User: The target is a NUDIX hydrolase from an unclassified Okeania.

Target sequence: MPGRDYRKSVNDKNNKADFKVGVDNVIFSVDTQQNRLLVLLVMREKEPFINYWSLPGTLVIQGESLEAAAYRILAEKIKVKNLYLEQLYSFGGPERDPRESIYNCRYLSVSYFALVKHQKQQDYIQFYCVI

Starting minibinder: MKIKSMADEFLRRIARQAKYNDLDNVDYPQVLKSFKEAFKEAEKFAEEFFDDFDDDDEDDYEDDFEEFVFALFAILFIIFLKAKSQ

Here is the predicted structure of the unmutated complex.
């Protein structure tokens, strides 16, 4: 039985959203043979959506800047040390993240991007063509 | 001129990526073409999901930059929804 936290059920004129804040890295490559844009995806290791392919991402941890989280993703999920990232856009529309209906909260993703060489055989970069 | 302005900003970002990420001999017209084609596909998908995406007003030059970012959002949305392990 879920706990009865009245702070979660308060619905007055101070209707401010509670966001979980994360960072996603959008690592692009261009397939010169087919002139297609590729994006690096990783398999999710945790619920929800375990075993789904998604952008390499994480929630920001306490005391961590957004940029630090973006570089931590590289180290932890991609095993890359020398990639230059730029902040791309903040995605926070309601219902954008399917986890919002599961956990009854909002999700904000501050995305970073990079463009890398197209590599068919790089062991530390996994590319997936979704278009 | 909205295409020139958008291309200039995008090319500057791509040039920074090429410099810092060691991309040799970047074919910038090809990179732009690949991104444009991906944005075009993302735009089709967004039109299926968001009926208010139709914009044929040529007066709003700043809206072209927002459409560029919206198309990237649609690409990310497609990736998250369609990518699935087999």
């Amino acid at each position: 039985m879920p706990g009865r936290d009245y702070r979660k059920s308060v619905n007055d004129k101070n209707n401010k959203a509670d966001f979980k804040v994360g960072v996603d890295n959008v690592i692009f490559s261009v397939d010169t043979q087919q002139n297609r844009l590729l994006v690096l995806l990783v398999m999710r290791e945790k619920e929800p959506f375990i075993n789904y392919w998604s952008l390499p991402g994480t929630l920001v941890i306490q005391g961590e800047s957004l940029e630090a989280a973006a570089y931590r993703i590289l180290a932890e999920k991609i095993k890359v040390k020398n990639l230059y990232l730029e902040q791309l856009y903040s995605f926070g529309g309601p219902e954008r993240d399917p986890r919002e209906s599961i956990y009854n909260c909002r999700y904000l993703s501050v995305s970073y991007f990079a463009l890398v060489k197209h590599q068919k055989q790089q062991d530390y970069i996994q590319f997936y063509c979704v278009i | 001129m909205k295409i020139k302005s958008m291309a200039d900003e995008f090319l500057r970002r791509i040039a920074r990526q090429a410099k810092y990420n060691d991309l040799d001999n970047v074919d910038y017209p090809q990179v732009l073409k690949s991104f444009k084609e991906a944005f075009k596909e993302a735009e089709k998908f967004a039109e299926e999901f968001f009926d208010d995406f139709d914009d044929d007003d040529e007066d709003d030059y700043e809206d072209d930059f927002e459409e560029f970012v919206f198309a990237l959002f649609a690409i990310l949305f497609i990736i998250f929804l369609k990518a699935k392990s087999q």

All structures and binding effects here are computed predictions, not experimental findings.

How does the binder fare with Gln17Met, Asp22Gly, Gln30Phe and Phe35Thr?

Reply: Predicted affinity falls, so the start remains the reference, the best design so far. The binder's Gln17 and Gln30 originally hydrogen-bond to the target's Leu115 backbone and Asn35, respectively, while its Phe35 lies against target Phe28 and Leu37. Both polar and hydrophobic contacts may suffer, but the candidate cannot be placed reliably.

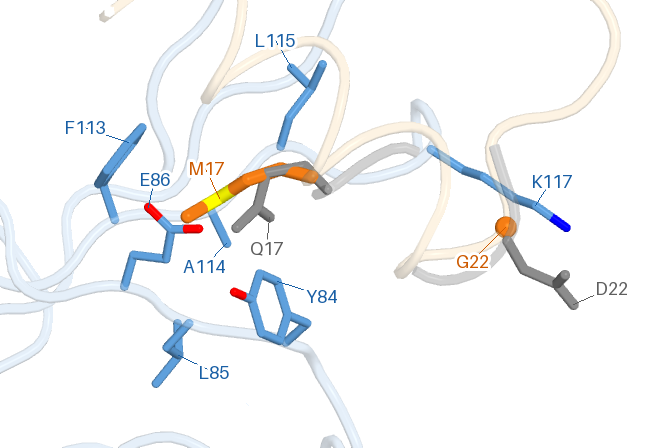
Gln17Met and Asp22Gly, with old side chains gray, new ones orange, and target residues including Phe113, Leu115 and Lys117 blue. These views use one predicted model apiece and draw its polar contacts as dashes; a bond that most other predictions lack is treated as absent in the text.

User: What about Arg16Tyr with Phe80Arg?

Reply: This candidate is a poorer predicted binder. In the reference, binder Arg16 forms a salt bridge with target Glu86, and binder Phe80 meets target Pro98. With no dependable model of the new complex, neither mutation can be singled out.

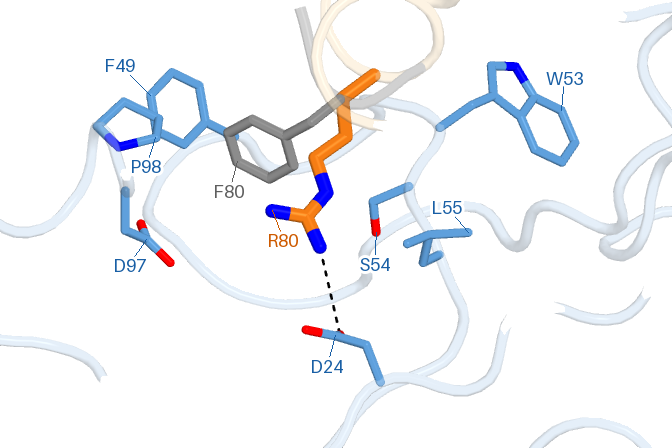
Phe80Arg near target Trp53, Leu55 and Pro98.

User: And Ile14Met with Tyr20Met?

Reply: The pair is predicted to be tolerated, leaving the reference unchanged. Binder Met14 keeps target Leu115 and adds Phe113, while binder Met20 touches target Tyr84 as the tyrosine does. Methionine seems an adequate nonpolar substitute, and gains and losses elsewhere may cancel.

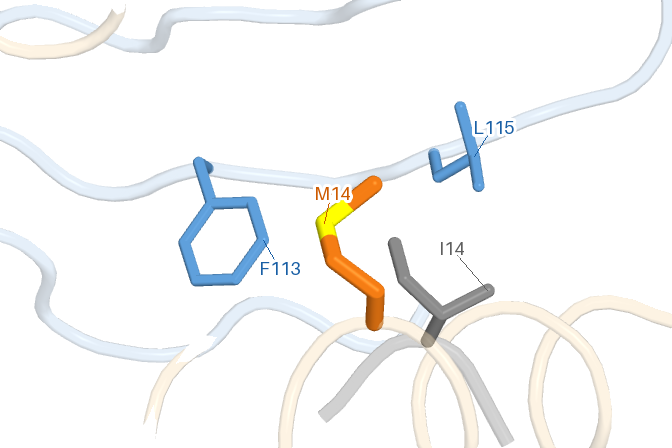
Ile14Met beside target Phe113 and Leu115.

User: What do Ser34Leu and Glu66Asn do?

Reply: Predicted affinity rises, and this candidate becomes the reference. On the binder's second helix, Ser34 reaches only target Val30, whereas leucine extends to target Asn35 and Arg36. Binder position 66 has no lasting contact either way, so the extra surface covered by leucine is the likelier cause, although it is not tested alone.

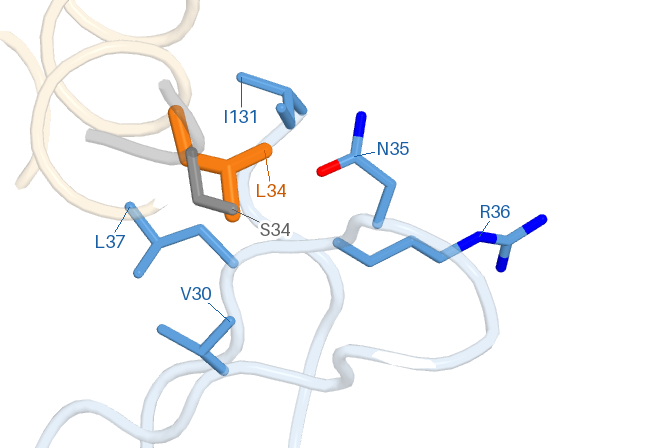
Ser34Leu with target Val30, Asn35 and Arg36.

User: How about Val31Thr, Glu37Gln, Phe73Met and Phe80Met?

Reply: The candidate scores about level with the reference and is not kept. Binder Gln37 settles against target Ile131. On the third helix, Met73 retains target Phe91 but loses Arg96, and binder Met80 trades target Pro98 for Ser54. Neither of the replaced rings appears essential.

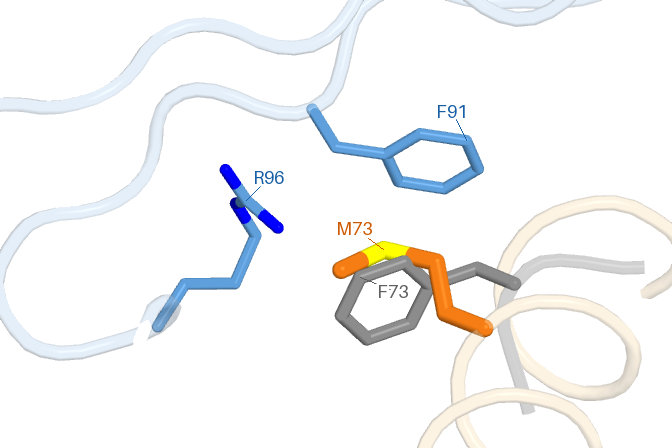
Phe73Met beside target Phe91 and Arg96.

User: What happens with Asn21Trp and Glu37Ile?

Reply: Predicted affinity falls sharply. Binder Asn21, on the first helix, hydrogen-bonds to the target backbone at Tyr84 and Leu115, whereas binder Glu37 only grazes target Ile131. A bulky indole probably cannot reproduce the small amide's bonds, though there is no trustworthy new pose to confirm this.

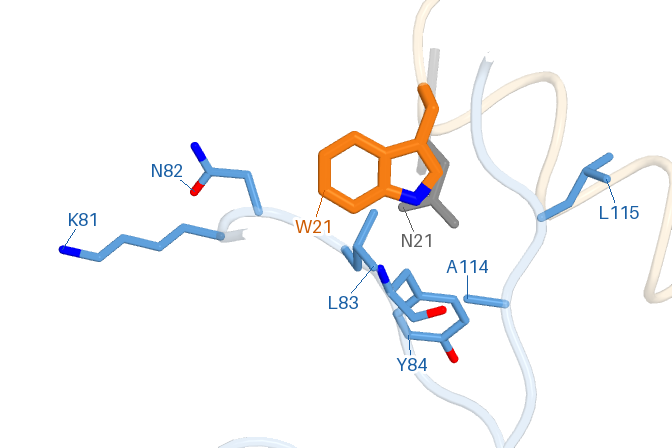
Asn21Trp among target Leu83, Tyr84 and Leu115.

User: And Gln30Leu with Ala38Thr?

Reply: Predicted affinity holds steady, and the reference stays. Binder Leu30 rests against target Asn35 without the former hydrogen bond, while binder Thr38 fits more closely than alanine against target Leu37, Val130 and Ile131. The closer fit may offset the lost bond.

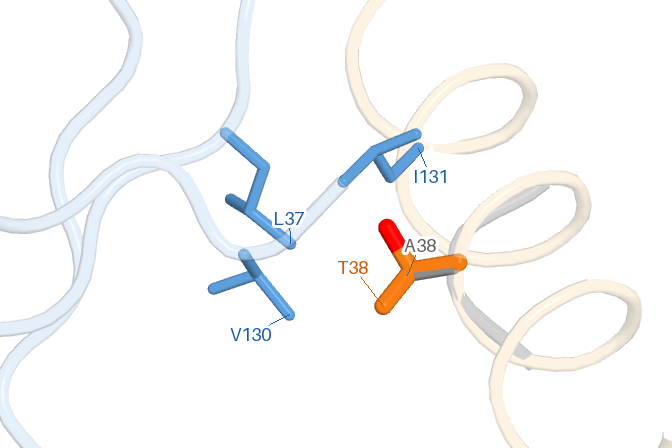
Ala38Thr with target Leu37, Val130 and Ile131.

User: What about Asn21Trp, Val69Ile, Phe73Gln and Phe80His?

Reply: Together they are predicted to be severely damaging, and the binder's placement becomes uncertain. Its Asn21 is again removed, along with side chains that meet target Tyr89, Phe91, Arg96 and Pro98. Suspicion of the tryptophan grows, but the other mutations could contribute.

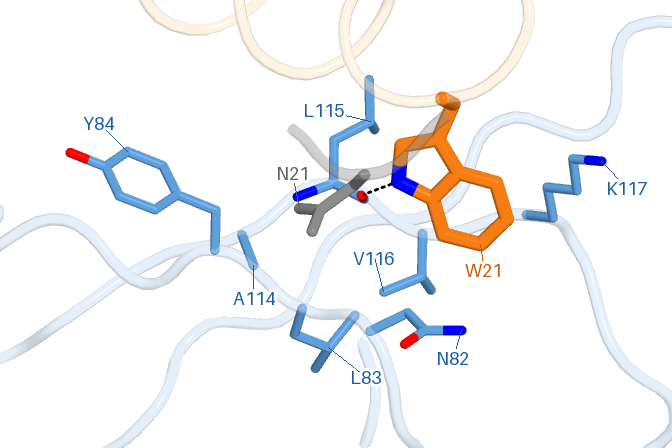
Asn21Trp near target Tyr84, Leu115 and Val116.

User: How do Arg16Gln, Asn25Glu, Leu34Ile and Lys84Gln fare?

Reply: They give a better predicted binder, and all carry forward. Binder Ile34 adds target Leu37 to leucine's contacts, and binder Gln84 keeps target Tyr52 while hydrogen-bonding to the Trp53 backbone. The binder's unchanged Phe10 also nestles against target Phe28, Leu88 and Phe113. These gains apparently outweigh the losses, including the salt bridge to target Glu86, but the credit belongs to the set.

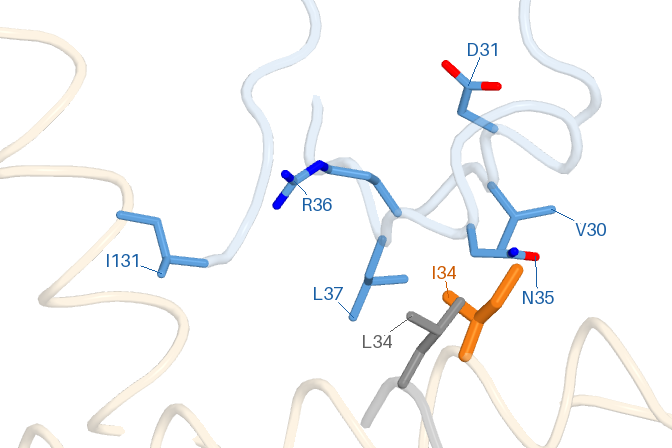
Leu34Ile with target Val30, Asn35, Arg36 and Leu37.

User: What do Ala18Val and Lys82Tyr do?

Reply: The candidate scores below the new reference. Binder position 18 only brushes target Leu115 either way. Binder Tyr82 exchanges lysine's hydrogen bond to the target Cys129 backbone for contact with Trp53 and a bond to Tyr128. However, the binder shifts and its Phe10 leaves target Phe28, so local gains may carry a cost elsewhere.

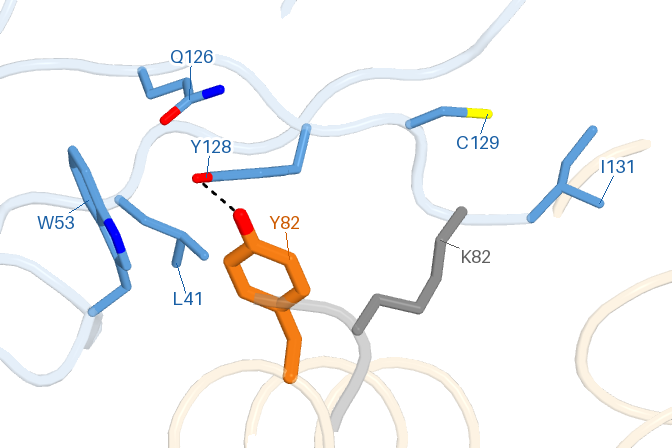
Lys82Tyr beside target Trp53, Tyr128 and Cys129.

User: And Leu72Ala with Gln86Asn?

Reply: This is a much poorer predicted binder. Its third-helix Leu72 normally sits against target Leu88 and Phe91; alanine hardly reaches Phe91, and the binder changes position. Its terminal residue 86 loses only a faint contact with target Tyr128, so the missing hydrophobic bulk at 72 is the more plausible cause.

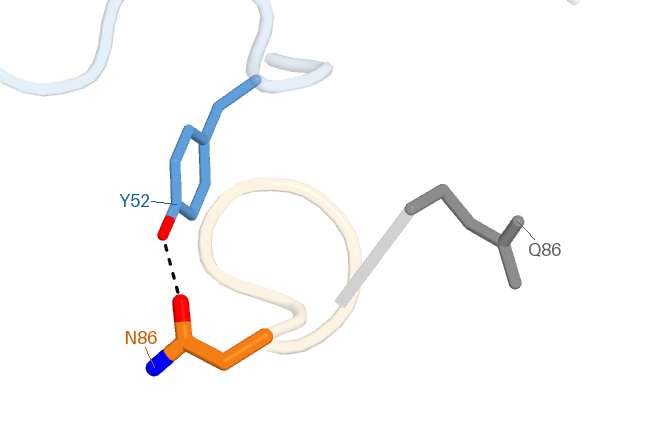
Gln86Asn near target Tyr52, with the old binder overlaid on the new pose.

User: What about Phe10Asn, Phe35Glu, Ile79Phe and Gln84Glu?

Reply: Predicted affinity falls steeply, and no reliable complex emerges. In the reference, binder Phe10 and Phe35 cover a hydrophobic patch around target Phe28, where polar or charged replacements would be costly to bury. Binder Ile79 fits among target Val39, Leu41 and Tyr128, which a ring might crowd. The individual effects cannot be separated.

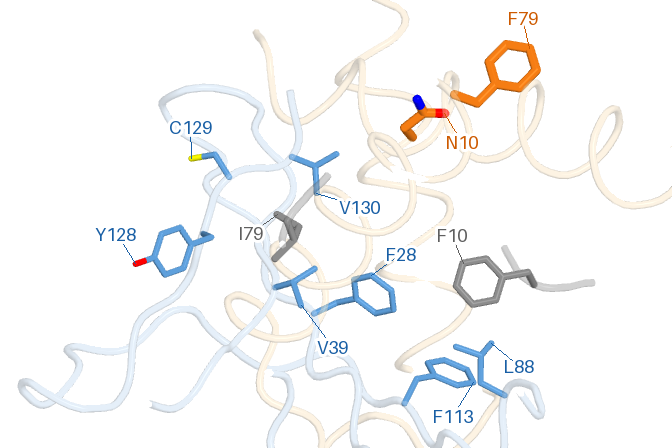
Ile79Phe and Phe10Asn, superimposed on the earlier pose, with target Phe28, Val39, Phe113 and Tyr128.

User: How about Gln30Lys, Val69Trp, Phe80Tyr and Lys82Phe?

Reply: The candidate scores far below the reference. Binder Lys30 loses the hydrogen bond to target Asn35, binder Trp69 loses target Tyr89, and binder Phe82 cannot bond to the target Cys129 backbone. Although binder Tyr80 finds target Asp24, Leu55 and Ser109, the binder moves and its Phe10 leaves target Phe28 and Leu88. The new contacts seem inadequate compensation.

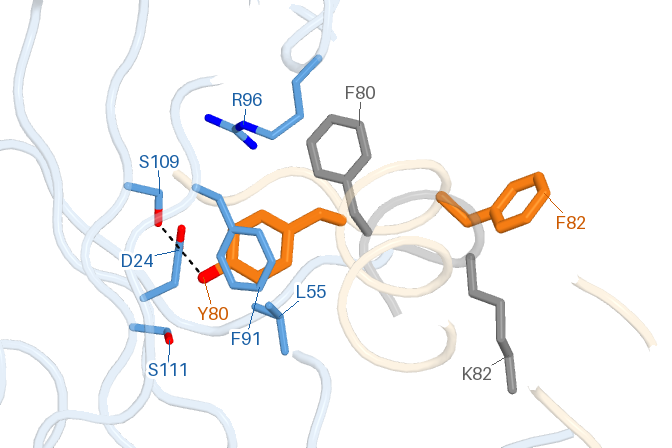
Phe80Tyr and Lys82Phe with target Asp24, Leu55 and Ser109, the old binder overlaid on the new pose.

User: What happens with Tyr20Arg and Leu23Tyr?

Reply: The pair is predicted to be advantageous and joins the reference. In the binder's loop, Tyr23 keeps leucine's contacts with target Leu115, Val116 and Lys117, reaches Val30 and hydrogen-bonds to the Val116 backbone. Binder Arg20 still lies against target Tyr84, and binder Gln17 gains a bond to target Glu86, though binder Asn21 loses its bond to target Tyr84. Tyrosine's combination of ring and hydroxyl plausibly helps, but neither mutation is isolated.

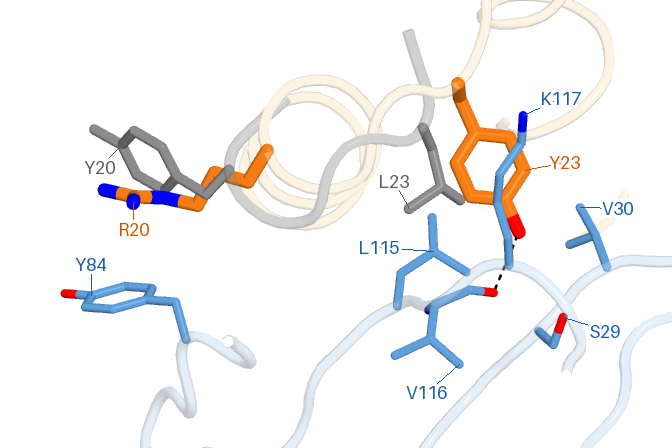
Leu23Tyr and Tyr20Arg with target Val30, Tyr84 and Val116.

User: And Ala42Lys with Lys82Met?

Reply: Predicted affinity falls a long way. In this reference, binder Lys82 hydrogen-bonds to the target Val130 backbone, despite the nearby positive charge of target Arg36. Methionine removes that possible repulsion but makes no stable contact. Binder Lys42 meets target Ile131, yet the pose changes, separating binder Phe10 from target Phe28 and binder Leu72 from target Phe91. Either mutation could drive the movement.

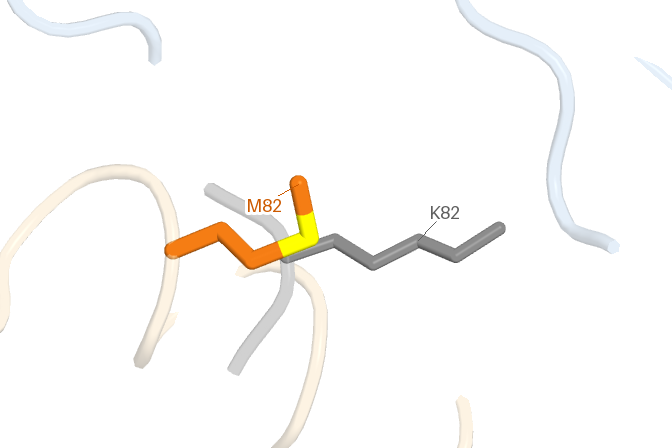
Lys82Met, with the old binder overlaid on the new pose and no target residue near enough to draw.

User: What do Ala74Leu and Ser85Asn do?

Reply: They are predicted to be damaging. Neither third-helix position holds a target contact before or after. Some contacts disappear elsewhere, including that of binder Leu76 with target Leu55, but nothing at the mutated sites explains the result.

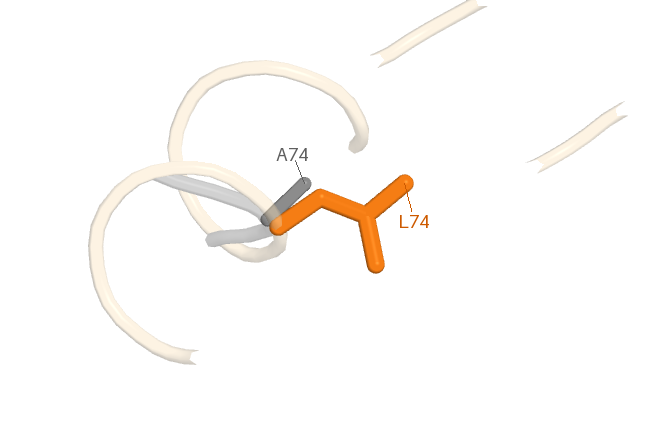
Ala74Leu, with no target residue within drawing range.

User: How about Gln16Arg with Ala83Lys?

Reply: The candidate scores below the reference. Binder Arg16 only skims target Glu86, without recovering its salt bridge. Binder Ala83 fits against target Trp53 and Tyr128, whereas lysine keeps only Trp53, and binder Phe10 loses target Phe28. A small side chain may suit position 83 better.

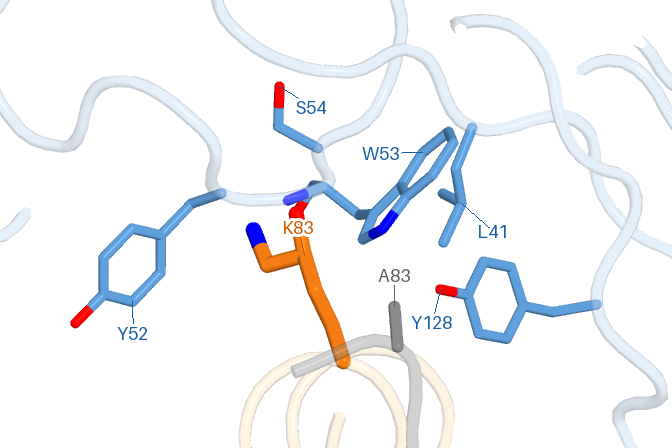
Ala83Lys beside target Trp53 and Tyr128.

User: And Phe35Asp with Lys82Leu?

Reply: The result is a far poorer predicted binder with no credible placement. Aspartate puts a charge where the binder's ring meets target Phe28, Val30, Leu37 and Leu115, and leucine cannot supply lysine's bond to the target Val130 backbone. Both changes may hurt.

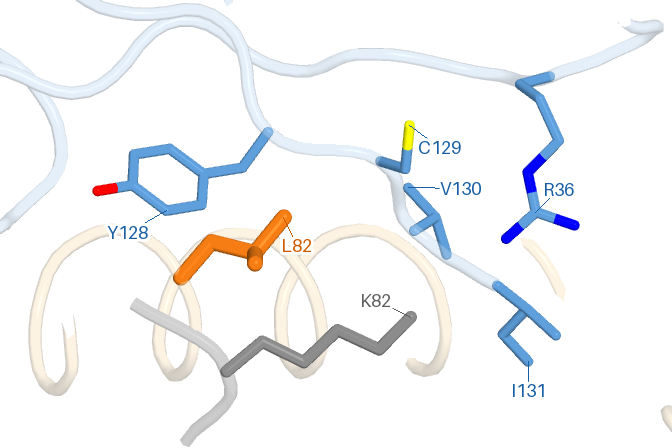
Lys82Leu, superimposed on the earlier pose, near target Arg36, Cys129 and Val130.

User: Which design is best overall, and what does this target want?

Reply: The best is the reference carrying Arg16Gln, Tyr20Arg, Leu23Tyr, Asn25Glu, Ser34Ile, Glu66Asn and Lys84Gln. It is a far better predicted binder than the start, with a confidently modelled interface.

Final sequence: MKIKSMADEFLRRIAQQAKRNDYDEVDYPQVLKIFKEAFKEAEKFAEEFFDDFDDDDEDDYEDDFNEFVFALFAILFIIFLKAQSQ

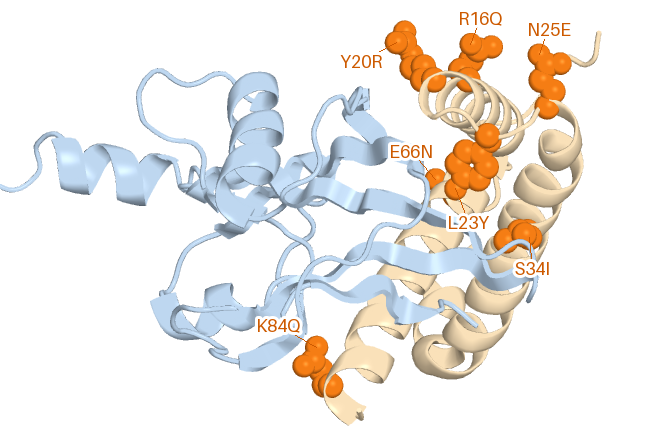
The whole final complex, with the target pale blue, the binder pale orange and side chains that differ from the start as orange spheres.

The predictions favor a hydrophobic face spanning the binder's three helices. Its Phe10 and Phe35 cover the patch around target Phe28, its Ile34 lies along target Val30 and Leu37, and its Leu72, Leu76 and Ile79 cover a surface including target Leu88, Phe91, Leu55 and Val39. A small Ala83 on the binder appears to suit target Trp53 and Tyr128.

Around that face, they favor polar groups that hydrogen-bond to the target backbone, supplied by binder Arg13, Gln17, Asn21, Tyr23, Lys82 and Gln84. Arg13 also forms a salt bridge with target Glu86, whereas the one from binder position 16 appears dispensable. Binder positions 14, 20, 73 and 80 accept methionine in the combinations tried.

Because the mutations come in groups, the warnings are inferences: in the binder, the predictions disfavor polar or charged replacements for Phe35, tryptophan at 21, shrinking Leu72, and hydrophobic or aromatic replacements for Lys82. They also disfavor new local contacts that come at the price of shifting the binder's Phe10 away from target Phe28.